Engineer: The target is a putative zinc dependent protease from Streptococcus.

Target sequence: MNKKIIFKKNQASKFAYFSLMFVAGTSIEQVNELGFSHLIEHLLIRAGNEQSLNELFDMNGAAIKGETSRDYINLSGYCLAEDFNKIFKILISRIFNLSITEDELLREKKIVLIELNQYENSKKSINDNRVIFKNSSWSIDIIGTRGNIEYVSLETIYKFYIKNSIKI

Starting nanobody: DVQLVESGGGLVQAGGSLRLSCAASGFTDSHPIMYWGRQAPGKGREWVSGISWPNDQAAYASSVKGRFTISRDNAKNTLYLQMNNLKPEDTALYYCAKEVDVKSGFDYWGQGTQVTVSS

Predicted structure:
Amino acid sequence: MNKKIIFKKNQASKFAYFSLMFVAGTSIEQVNELGFSHLIEHLLIRAGNEQSLNELFDMNGAAIKGETSRDYINLSGYCLAEDFNKIFKILISRIFNLSITEDELLREKKIVLIELNQYENSKKSINDNRVIFKNSSWSIDIIGTRGNIEYVSLETIYKFYIKNSIKI
Amino acid sequence: DVQLVESGGGLVQAGGSLRLSCAASGFTDSHPIMYWGRQAPGKGREWVSGISWPNDQAAYASSVKGRFTISRDNAKNTLYLQMNNLKPEDTALYYCAKEVDVKSGFDYWGQGTQVTVSS
């Protein structure tokens, strides 16, 4: 599975819009790796020793968000067109040089476990009424299992991140 | 078979630099995951830095970010770790590893090279 970066720019607009798509979503996860792509998406956006990626974007008048599906992780957003080269350099530097603290990993695990609890509560209601979810962040094959998320080490996340950047 | 041989370790004063090398042989396919680990006396093994092939996507332990740089020379099949601004807590046996492309998840490890940082 190859990693692809897809970039789009609208020359007629005062804004530049971008989408970086990693063709390496949850479909590449082994059973003991369920949830790792989604956790990595959290970490890419929200982790950083001194400043997270979303904080750096906010400080520059830009926005970024992440999305995880079976087939991809997508980082997308916008900035002023005049700022695009600066913003793009920040983005590429962060996603090609991942560095996470244990506290950041613990924090994002807690967030994901809260999402899993919400998914499980919604699933009880869904089982009664057969409601179809459209939000990929809320399915079990995206969110993962409680055990996988709770016990993953930082080393395991790093190895998964490196392994899957190659297989794309 | 995969063989990994580390070199470049030694004794250095705090604030100094060293460049570690890992010569790799026996690879038959793309070998996408190589990394450095270290083990200090009386401590468990610590993952230090890894790099992907062919994109050179890298990850670093937070303790070494900004001081260490991982790189590779594909023509020489060699992995490097440039270590700058060394601290006494960087004293450890440094080893390189390659994750097996087999579903077993086994890693090949080298014998290691000792880095000692004096205060």
């Amino acid at each position: 599975m190859n990693k692809k970066i897809i970039f789009k720019k609208n020359q007629a607009s005062k804004f530049a819009y971008f989408s970086l798509m990693f063709v390496a979503g949850t479909s590449i996860e082994q059973v003991n790796e369920l949830g790792f792509s989604h956790l990595i998406e959290h970490l890419l956006i929200r982790a950083g020793n001194e400043q997270s990626l979303n904080e750096l974007f906010d400080m520059n008048g830009a926005a970024i968000k992440g999305e995880t599906s079976r087939d991809y992780i997508n980082l997308s957003g916008y900035c002023l067109a005049e700022d695009f080269n600066k913003i793009f350099k920040i983005l590429i530097s962060r996603i090609f040089n991942l560095s996470i603290t244990e506290d950041e990993l613990l924090r994002e695990k807690k967030i994901v476990l809260i999402e899993l609890n919400q998914y499980e509560n919604s699933k009880k209601s869904i089982n009664d009424n057969r409601v179809i979810f459209k939000n990929s962040s809320w399915s079990i094959d995206i969110i993962g299992t409680r055990g996988n998320i709770e016990y993953v080490s930082l080393e395991t996340i790093y190895k998964f991140y490196i392994k899957n950047s190659i297989k794309i | 078979d995969v063989q990994l041989v580390e070199s470049g370790g030694g004794l250095v004063q705090a604030g100094g630099s060293l460049r570690l090398s890992c010569a790799a042989s026996g690879f038959t396919d793309s070998h996408p995951i190589m990394y450095w680990g270290r083990q200090a006396p009386g401590k468990g093994r610590e993952w230090v830095s890894g790099i992907s092939w062919p994109n050179d996507q890298a990850a670093y332990a937070s303790s070494v970010k900004g001081r260490f740089t991982i790189s590779r020379d594909n023509a020489k099949n060699t992995l490097y770790l440039q270590m700058n601004n060394l601290k006494p807590e960087d004293t450890a046996l440094y080893y390189c590893a390659k994750e097996v492309d087999v579903k077993s998840g086994f890693d090949y490890w080298g014998q290691g090279t000792q880095v000692t940082v004096s205060s």

Analyst: All structures and binding outcomes here are computed predictions about the interface, with no measurement behind them.

Engineer: The first round is Y35E in the binder's CDR1, numbering straight along the chain. What happens?

Analyst: Predicted binding is much weaker. Y35 rests against target K159, and although glutamate could pair with that lysine, the variant has no reliable placement. Charge alone seems a poor substitute for the ring's packing surface.

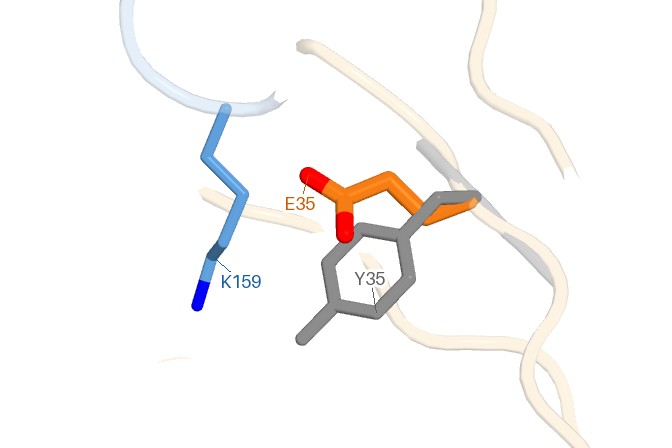
Y35E overlaid on the earlier pose near target K159, with the old side chain gray, the new one orange and the target blue. Here and below, any dashes link polar atoms that lie close in one sampled model; the discussion ignores those that don't recur across predictions.

Engineer: What about G50K+D107S, in CDR2 and CDR3?

Analyst: That weakens predicted binding and leaves the pose uncertain. G50 only grazes target I162, while D107 forms a salt bridge with target K159. Lysine may crowd the interface and serine cannot keep the charge pairing, but the effects aren't separated.

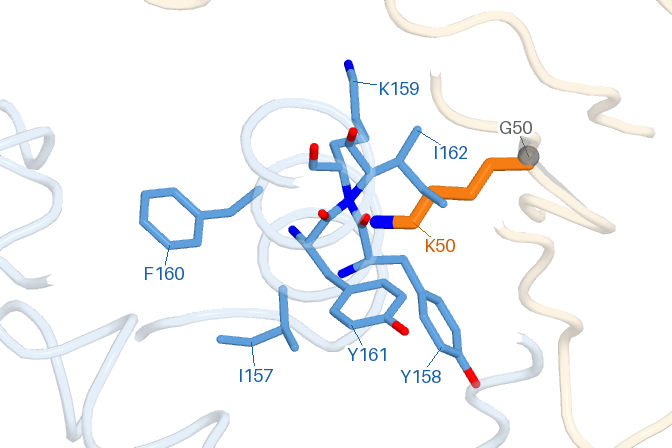
G50K overlaid on the earlier pose, beside target residues I157 through I162.

Engineer: And I51F alone, in CDR2?

Analyst: Binding is predicted to be far weaker. I51 hardly meets target I162 and the variant has no dependable pose, so contacts don't explain the loss. The larger ring might disturb the nanobody's own packing beneath CDR2.

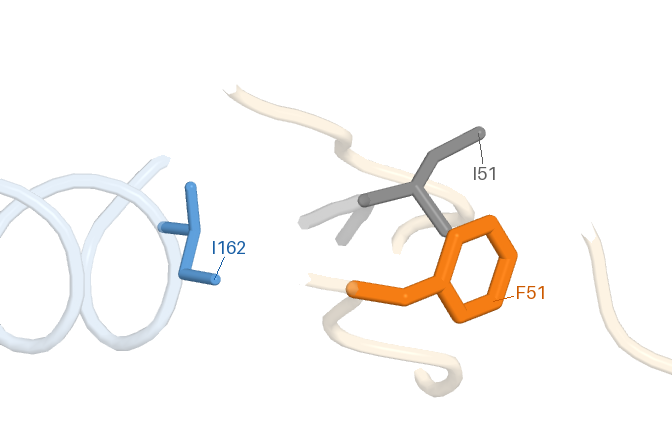
I51F with target I162.

Engineer: How does A59V+E99R, in CDR2 and CDR3, fare?

Analyst: Predicted binding weakens sharply, with no convincing complex. A59 nestles against target L98 and Y158, where a branched valine may not fit. E99 brushes target K163, so arginine could also bring repulsion.

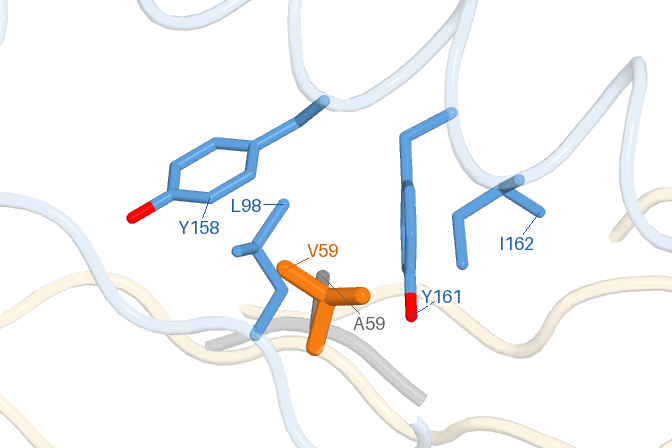
A59V placed on the earlier pose among target L98, Y158, Y161 and I162.

Engineer: Next is D56G+E99A+V102Y, across the same two loops.

Analyst: It gives weaker predicted binding and an unsettled pose. Neither D56 nor V102 holds a lasting contact, and E99 only skims target K163. Removing two acids may reduce attraction to this lysine-bearing surface, though the contacts offer little evidence.

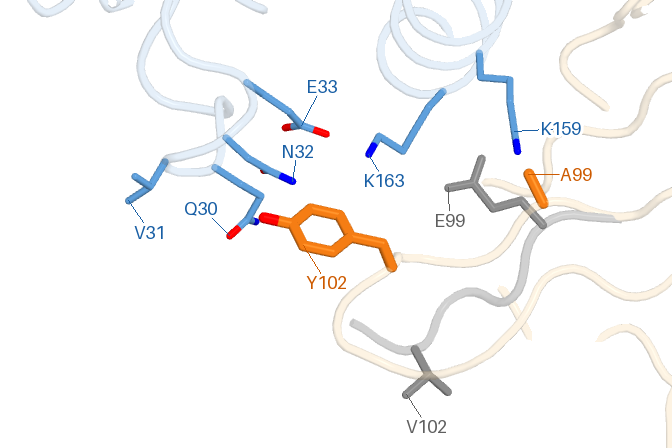
V102Y and E99A on the earlier pose, with target Q30 through E33, K159 and K163.

Engineer: What does W53Y+E99K do, again in CDR2 and CDR3?

Analyst: Modelled binding is much weaker, and no trustworthy pose emerges. W53 has no regular partner on the target, while E99K puts a positive charge near target K163. Every variant that replaces E99 loses ground, but always alongside other swaps.

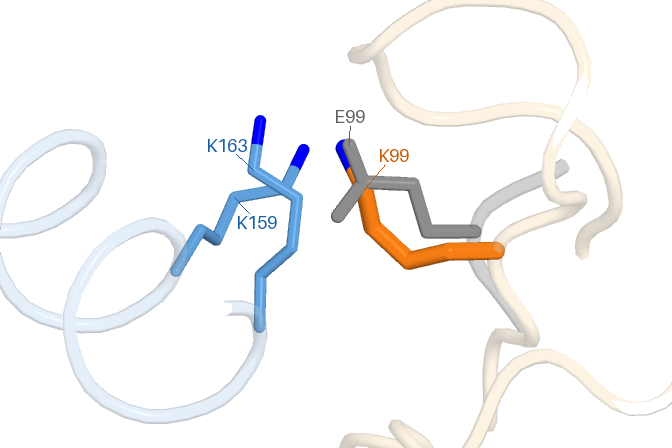
E99K on the earlier pose, near target K159 and K163.

Engineer: Still on the starting design, what about Q57I in CDR2?

Analyst: Predicted binding is stronger, making this the running best. Q57 lies against target F96, Y161 and S165, hydrogen bonding to the last two. Isoleucine gives up those bonds, keeps the packing and reaches target K3, while binder V102 picks up target K163. A nonpolar side chain seems to suit the aromatic pair better than an amide does.

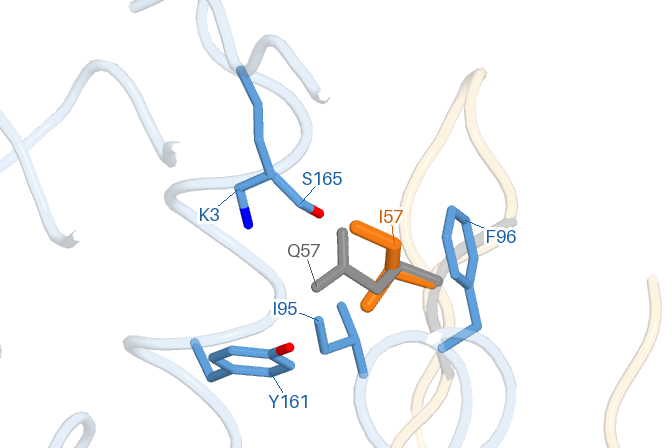
Q57I with target K3, I95, F96, Y161 and S165.

Engineer: Building on that, how is W53R+A58L+D107G, in CDR2 and CDR3?

Analyst: Far weaker in predicted binding, with no clear placement. In the running best, W53 grazes target I166, the A58 backbone hydrogen bonds to the backbones of target F96 and L98, and D107 pairs with target K159. Glycine removes that salt bridge, though either CDR2 swap could also contribute.

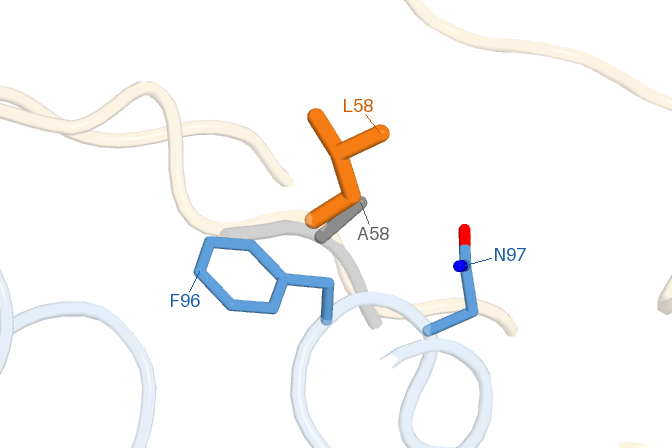
A58L overlaid on the earlier pose, beside target F96 and N97.

Engineer: And I33V+S52N, in CDR1 and CDR2?

Analyst: The pair strengthens predicted binding and joins the running best. I33 contacts target K163, whereas the smaller valine meets both I162 and K163. S52 touches target I162 and hydrogen bonds to S165; asparagine instead bonds to the I162 backbone and lies against I162 and I166. Together they appear to fit this helix end more closely.

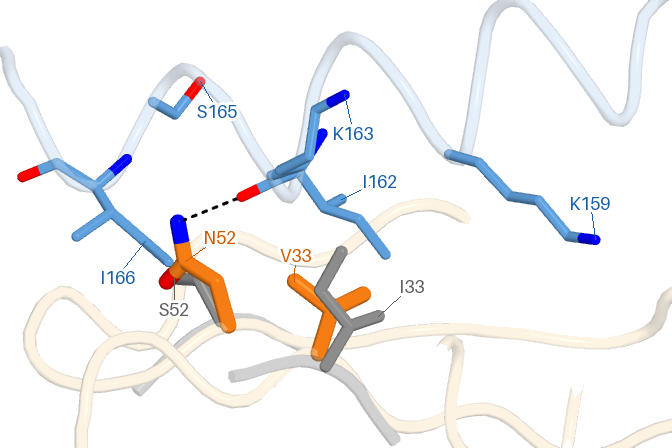
S52N and I33V with target K159, I162, K163, S165 and I166.

Engineer: What comes of N55R+I57Y+A58Y, all in CDR2?

Analyst: Predicted binding becomes much weaker, and the pose is unresolved. All three positions are engaged beforehand: N55 hydrogen bonds to the backbones of target S165 and I166, I57 sits against target F96, Y161 and S165, and A58 makes the backbone pairing. Three bulkier side chains may overfill this close-fitting stretch.

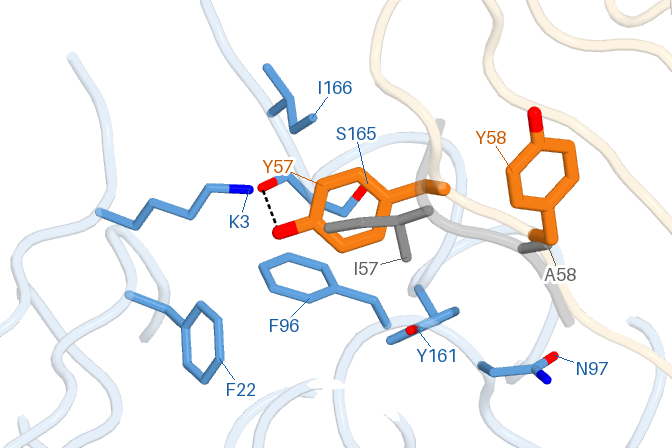
I57Y and A58Y with target residues including F96, N97, Y161 and S165.

Engineer: How about I57V+A58T+K103D, in CDR2 and CDR3?

Analyst: Expected binding is far weaker, without a credible pose. Valine trims the side chain facing target F96 and Y161, threonine adds a branch beside the backbone bonds to target F96 and L98, and K103 has no stable contact to lose. This round can't single out a cause.

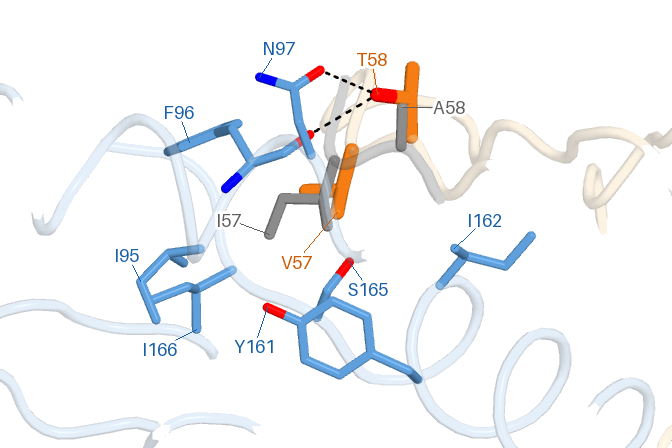
I57V and A58T with target residues including F96, N97, Y161 and I162.

Engineer: What does P32V in CDR1 change?

Analyst: Predicted binding is about the same, so the running best keeps proline. Neither residue engages the target consistently, which fits the neutral result.

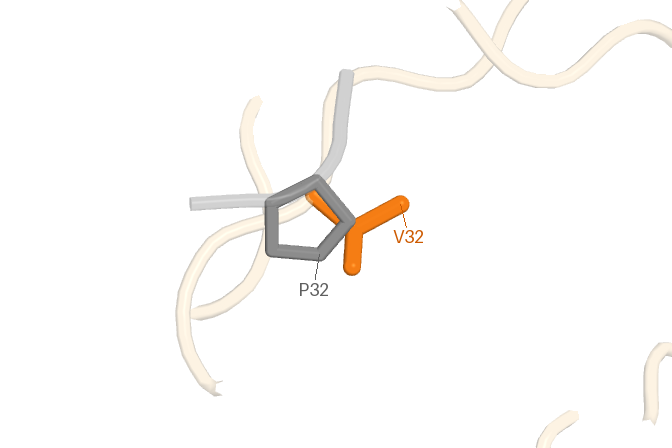
P32V, with no target residue near enough to draw.

Engineer: Next is M34K+K103T, in CDR1 and CDR3.

Analyst: Much weaker binding is predicted, and the placement is doubtful. M34 scarcely reaches target I162 and K103 has no steady partner, so the interface explains little. This methionine usually points into a nanobody's core, where a charge could unsettle the fold.

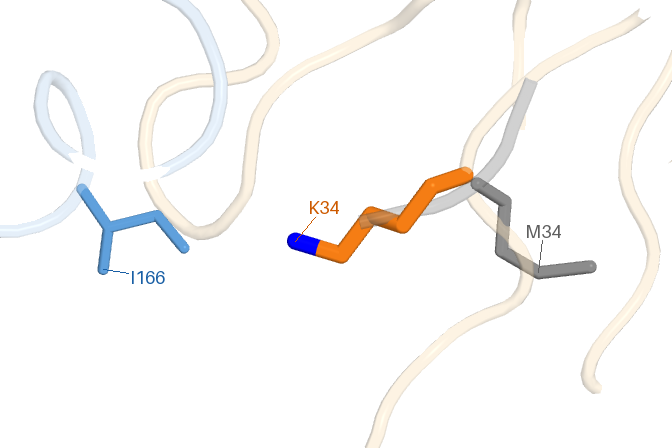
M34K set on the earlier pose, with target I166.

Engineer: And I57K+A58K in CDR2?

Analyst: Predicted binding is far weaker, although most contacts survive. K57 still meets target F96, Y161 and S165 and adds a hydrogen bond to the Y161 backbone, while K58 preserves the backbone pairing. Binder N55, however, loses its bond to the backbone of target S165. Partly burying a charge against the aromatic rings may cost more than the new bond returns.

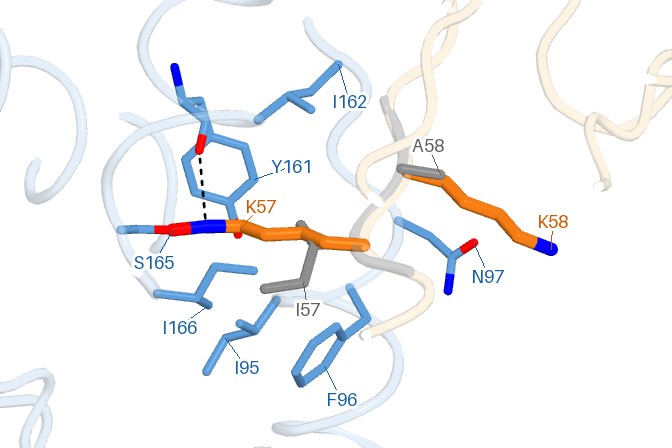
I57K and A58K with target residues including F96, N97, Y161 and S165.

Engineer: What about P54I+A58K, in the same loop?

Analyst: Predicted binding grows stronger, and both swaps enter the running best. P54 just brushes target I166, and isoleucine there makes no lasting contact. K58 keeps alanine's backbone bonds to target F96 and L98, while binder I57 loses touch with target S165. These contacts don't explain the gain, but with K58 tolerated here, I57K looks the likelier problem in the previous round.

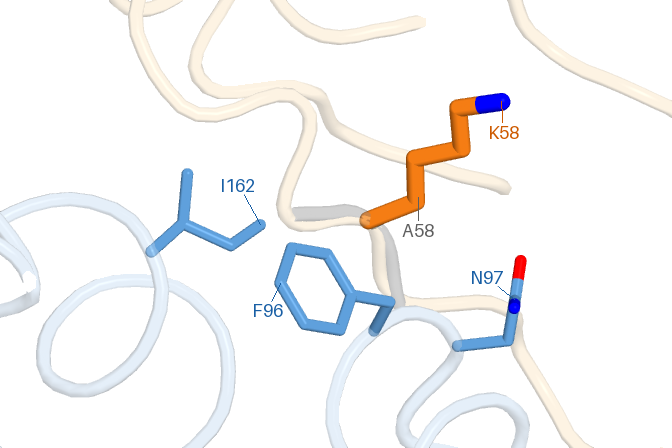
A58K with target F96, N97 and I162.

Engineer: How does H31N+I57V+V100D do, with one swap in each CDR?

Analyst: It has stronger predicted binding and becomes the running best. N31 settles against target K163, which histidine only grazes. V57 retains target F96 and Y161 and adds I166, while position 100 has no steady contact before or after. The credit can't be divided, but valine is evidently acceptable at 57 here, shifting suspicion for the earlier loss toward A58T or K103D.

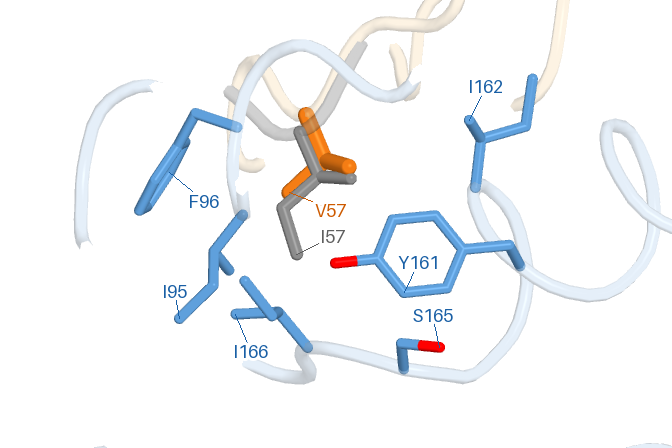
I57V with target residues including F96, Y161 and I166.

Engineer: What happens with K58T+D101E+G105D, in CDR2 and CDR3?

Analyst: Predicted binding is much weaker, despite added contacts. T58 keeps the backbone pairing and gains hydrogen bonds to target N97 and the F96 backbone. Position 101, previously unengaged, now skims target K163, position 105 still has no stable partner, and binder N31 gains a bond to the K163 backbone. The contacts don't account for the drop. Both variants with T58 fare badly, so its branching may strain this strand, but it is never tested alone.

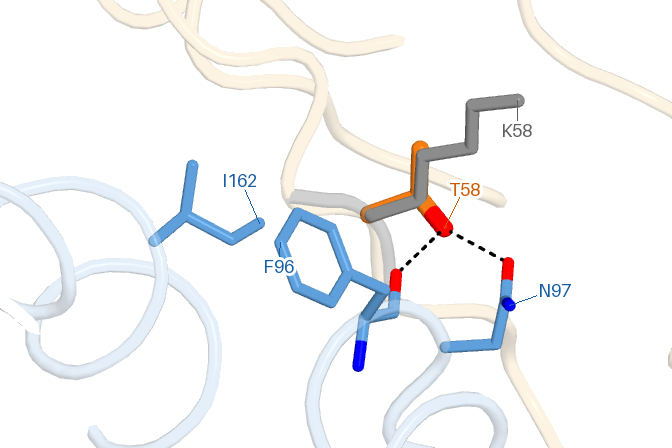
K58T with target F96, N97 and I162.

Engineer: Which design is best overall?

Analyst: The one carrying H31N+I33V+S52N+P54I+Q57V+A58K+V100D relative to the start. Its predicted binding is far stronger than the starting nanobody's, and its interface is modelled with confidence.

Final sequence: DVQLVESGGGLVQAGGSLRLSCAASGFTDSNPVMYWGRQAPGKGREWVSGINWINDVKAYASSVKGRFTISRDNAKNTLYLQMNNLKPEDTALYYCAKEDDVKSGFDYWGQGTQVTVSS

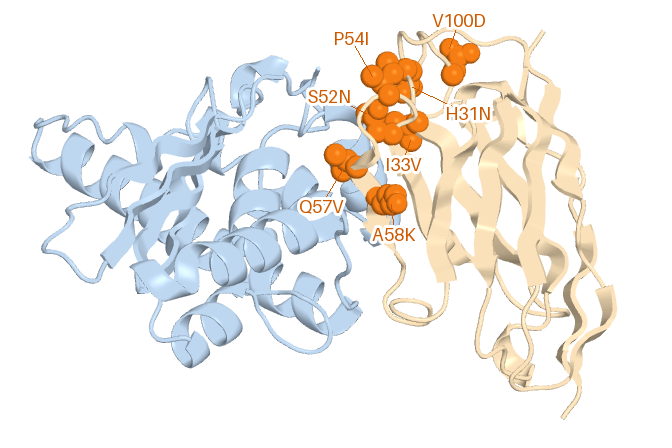
The final complex, with the target pale blue, the binder pale orange and side chains that differ from the start as orange spheres.

Engineer: So what does this target want from a binder?

Analyst: The predictions favor backbone pairing between binder positions 58 and 60 and target F96 and L98, next to a compact nonpolar side chain, isoleucine or valine, at 57 against target F96 and Y161. Position 58 accepts alanine or lysine, and the small A59 fits against target L98, Y158 and I162.

Around target I162, K163 and I166, they favor modest side chains: N31 and V33 for packing, and N52 and N55 for hydrogen bonds to the target backbone. Further along the helix, binder Y35 and D107 meet target K159 with a ring and a negative charge. The framework contributes too, though no swap tests it: R45 pairs with target E155, W47 covers target E155, Y158 and I162, and S62 and K65 touch target T101 and S99.

The clearest swaps to avoid are Y35E and I51F, each costly alone. Combined swaps argue more tentatively against lysine or tyrosine at 57, threonine or large hydrophobic residues at 58, lysine at 34 or 50, and losing E99 or D107. Extra hydrogen bonds are not by themselves a sign of stronger predicted binding.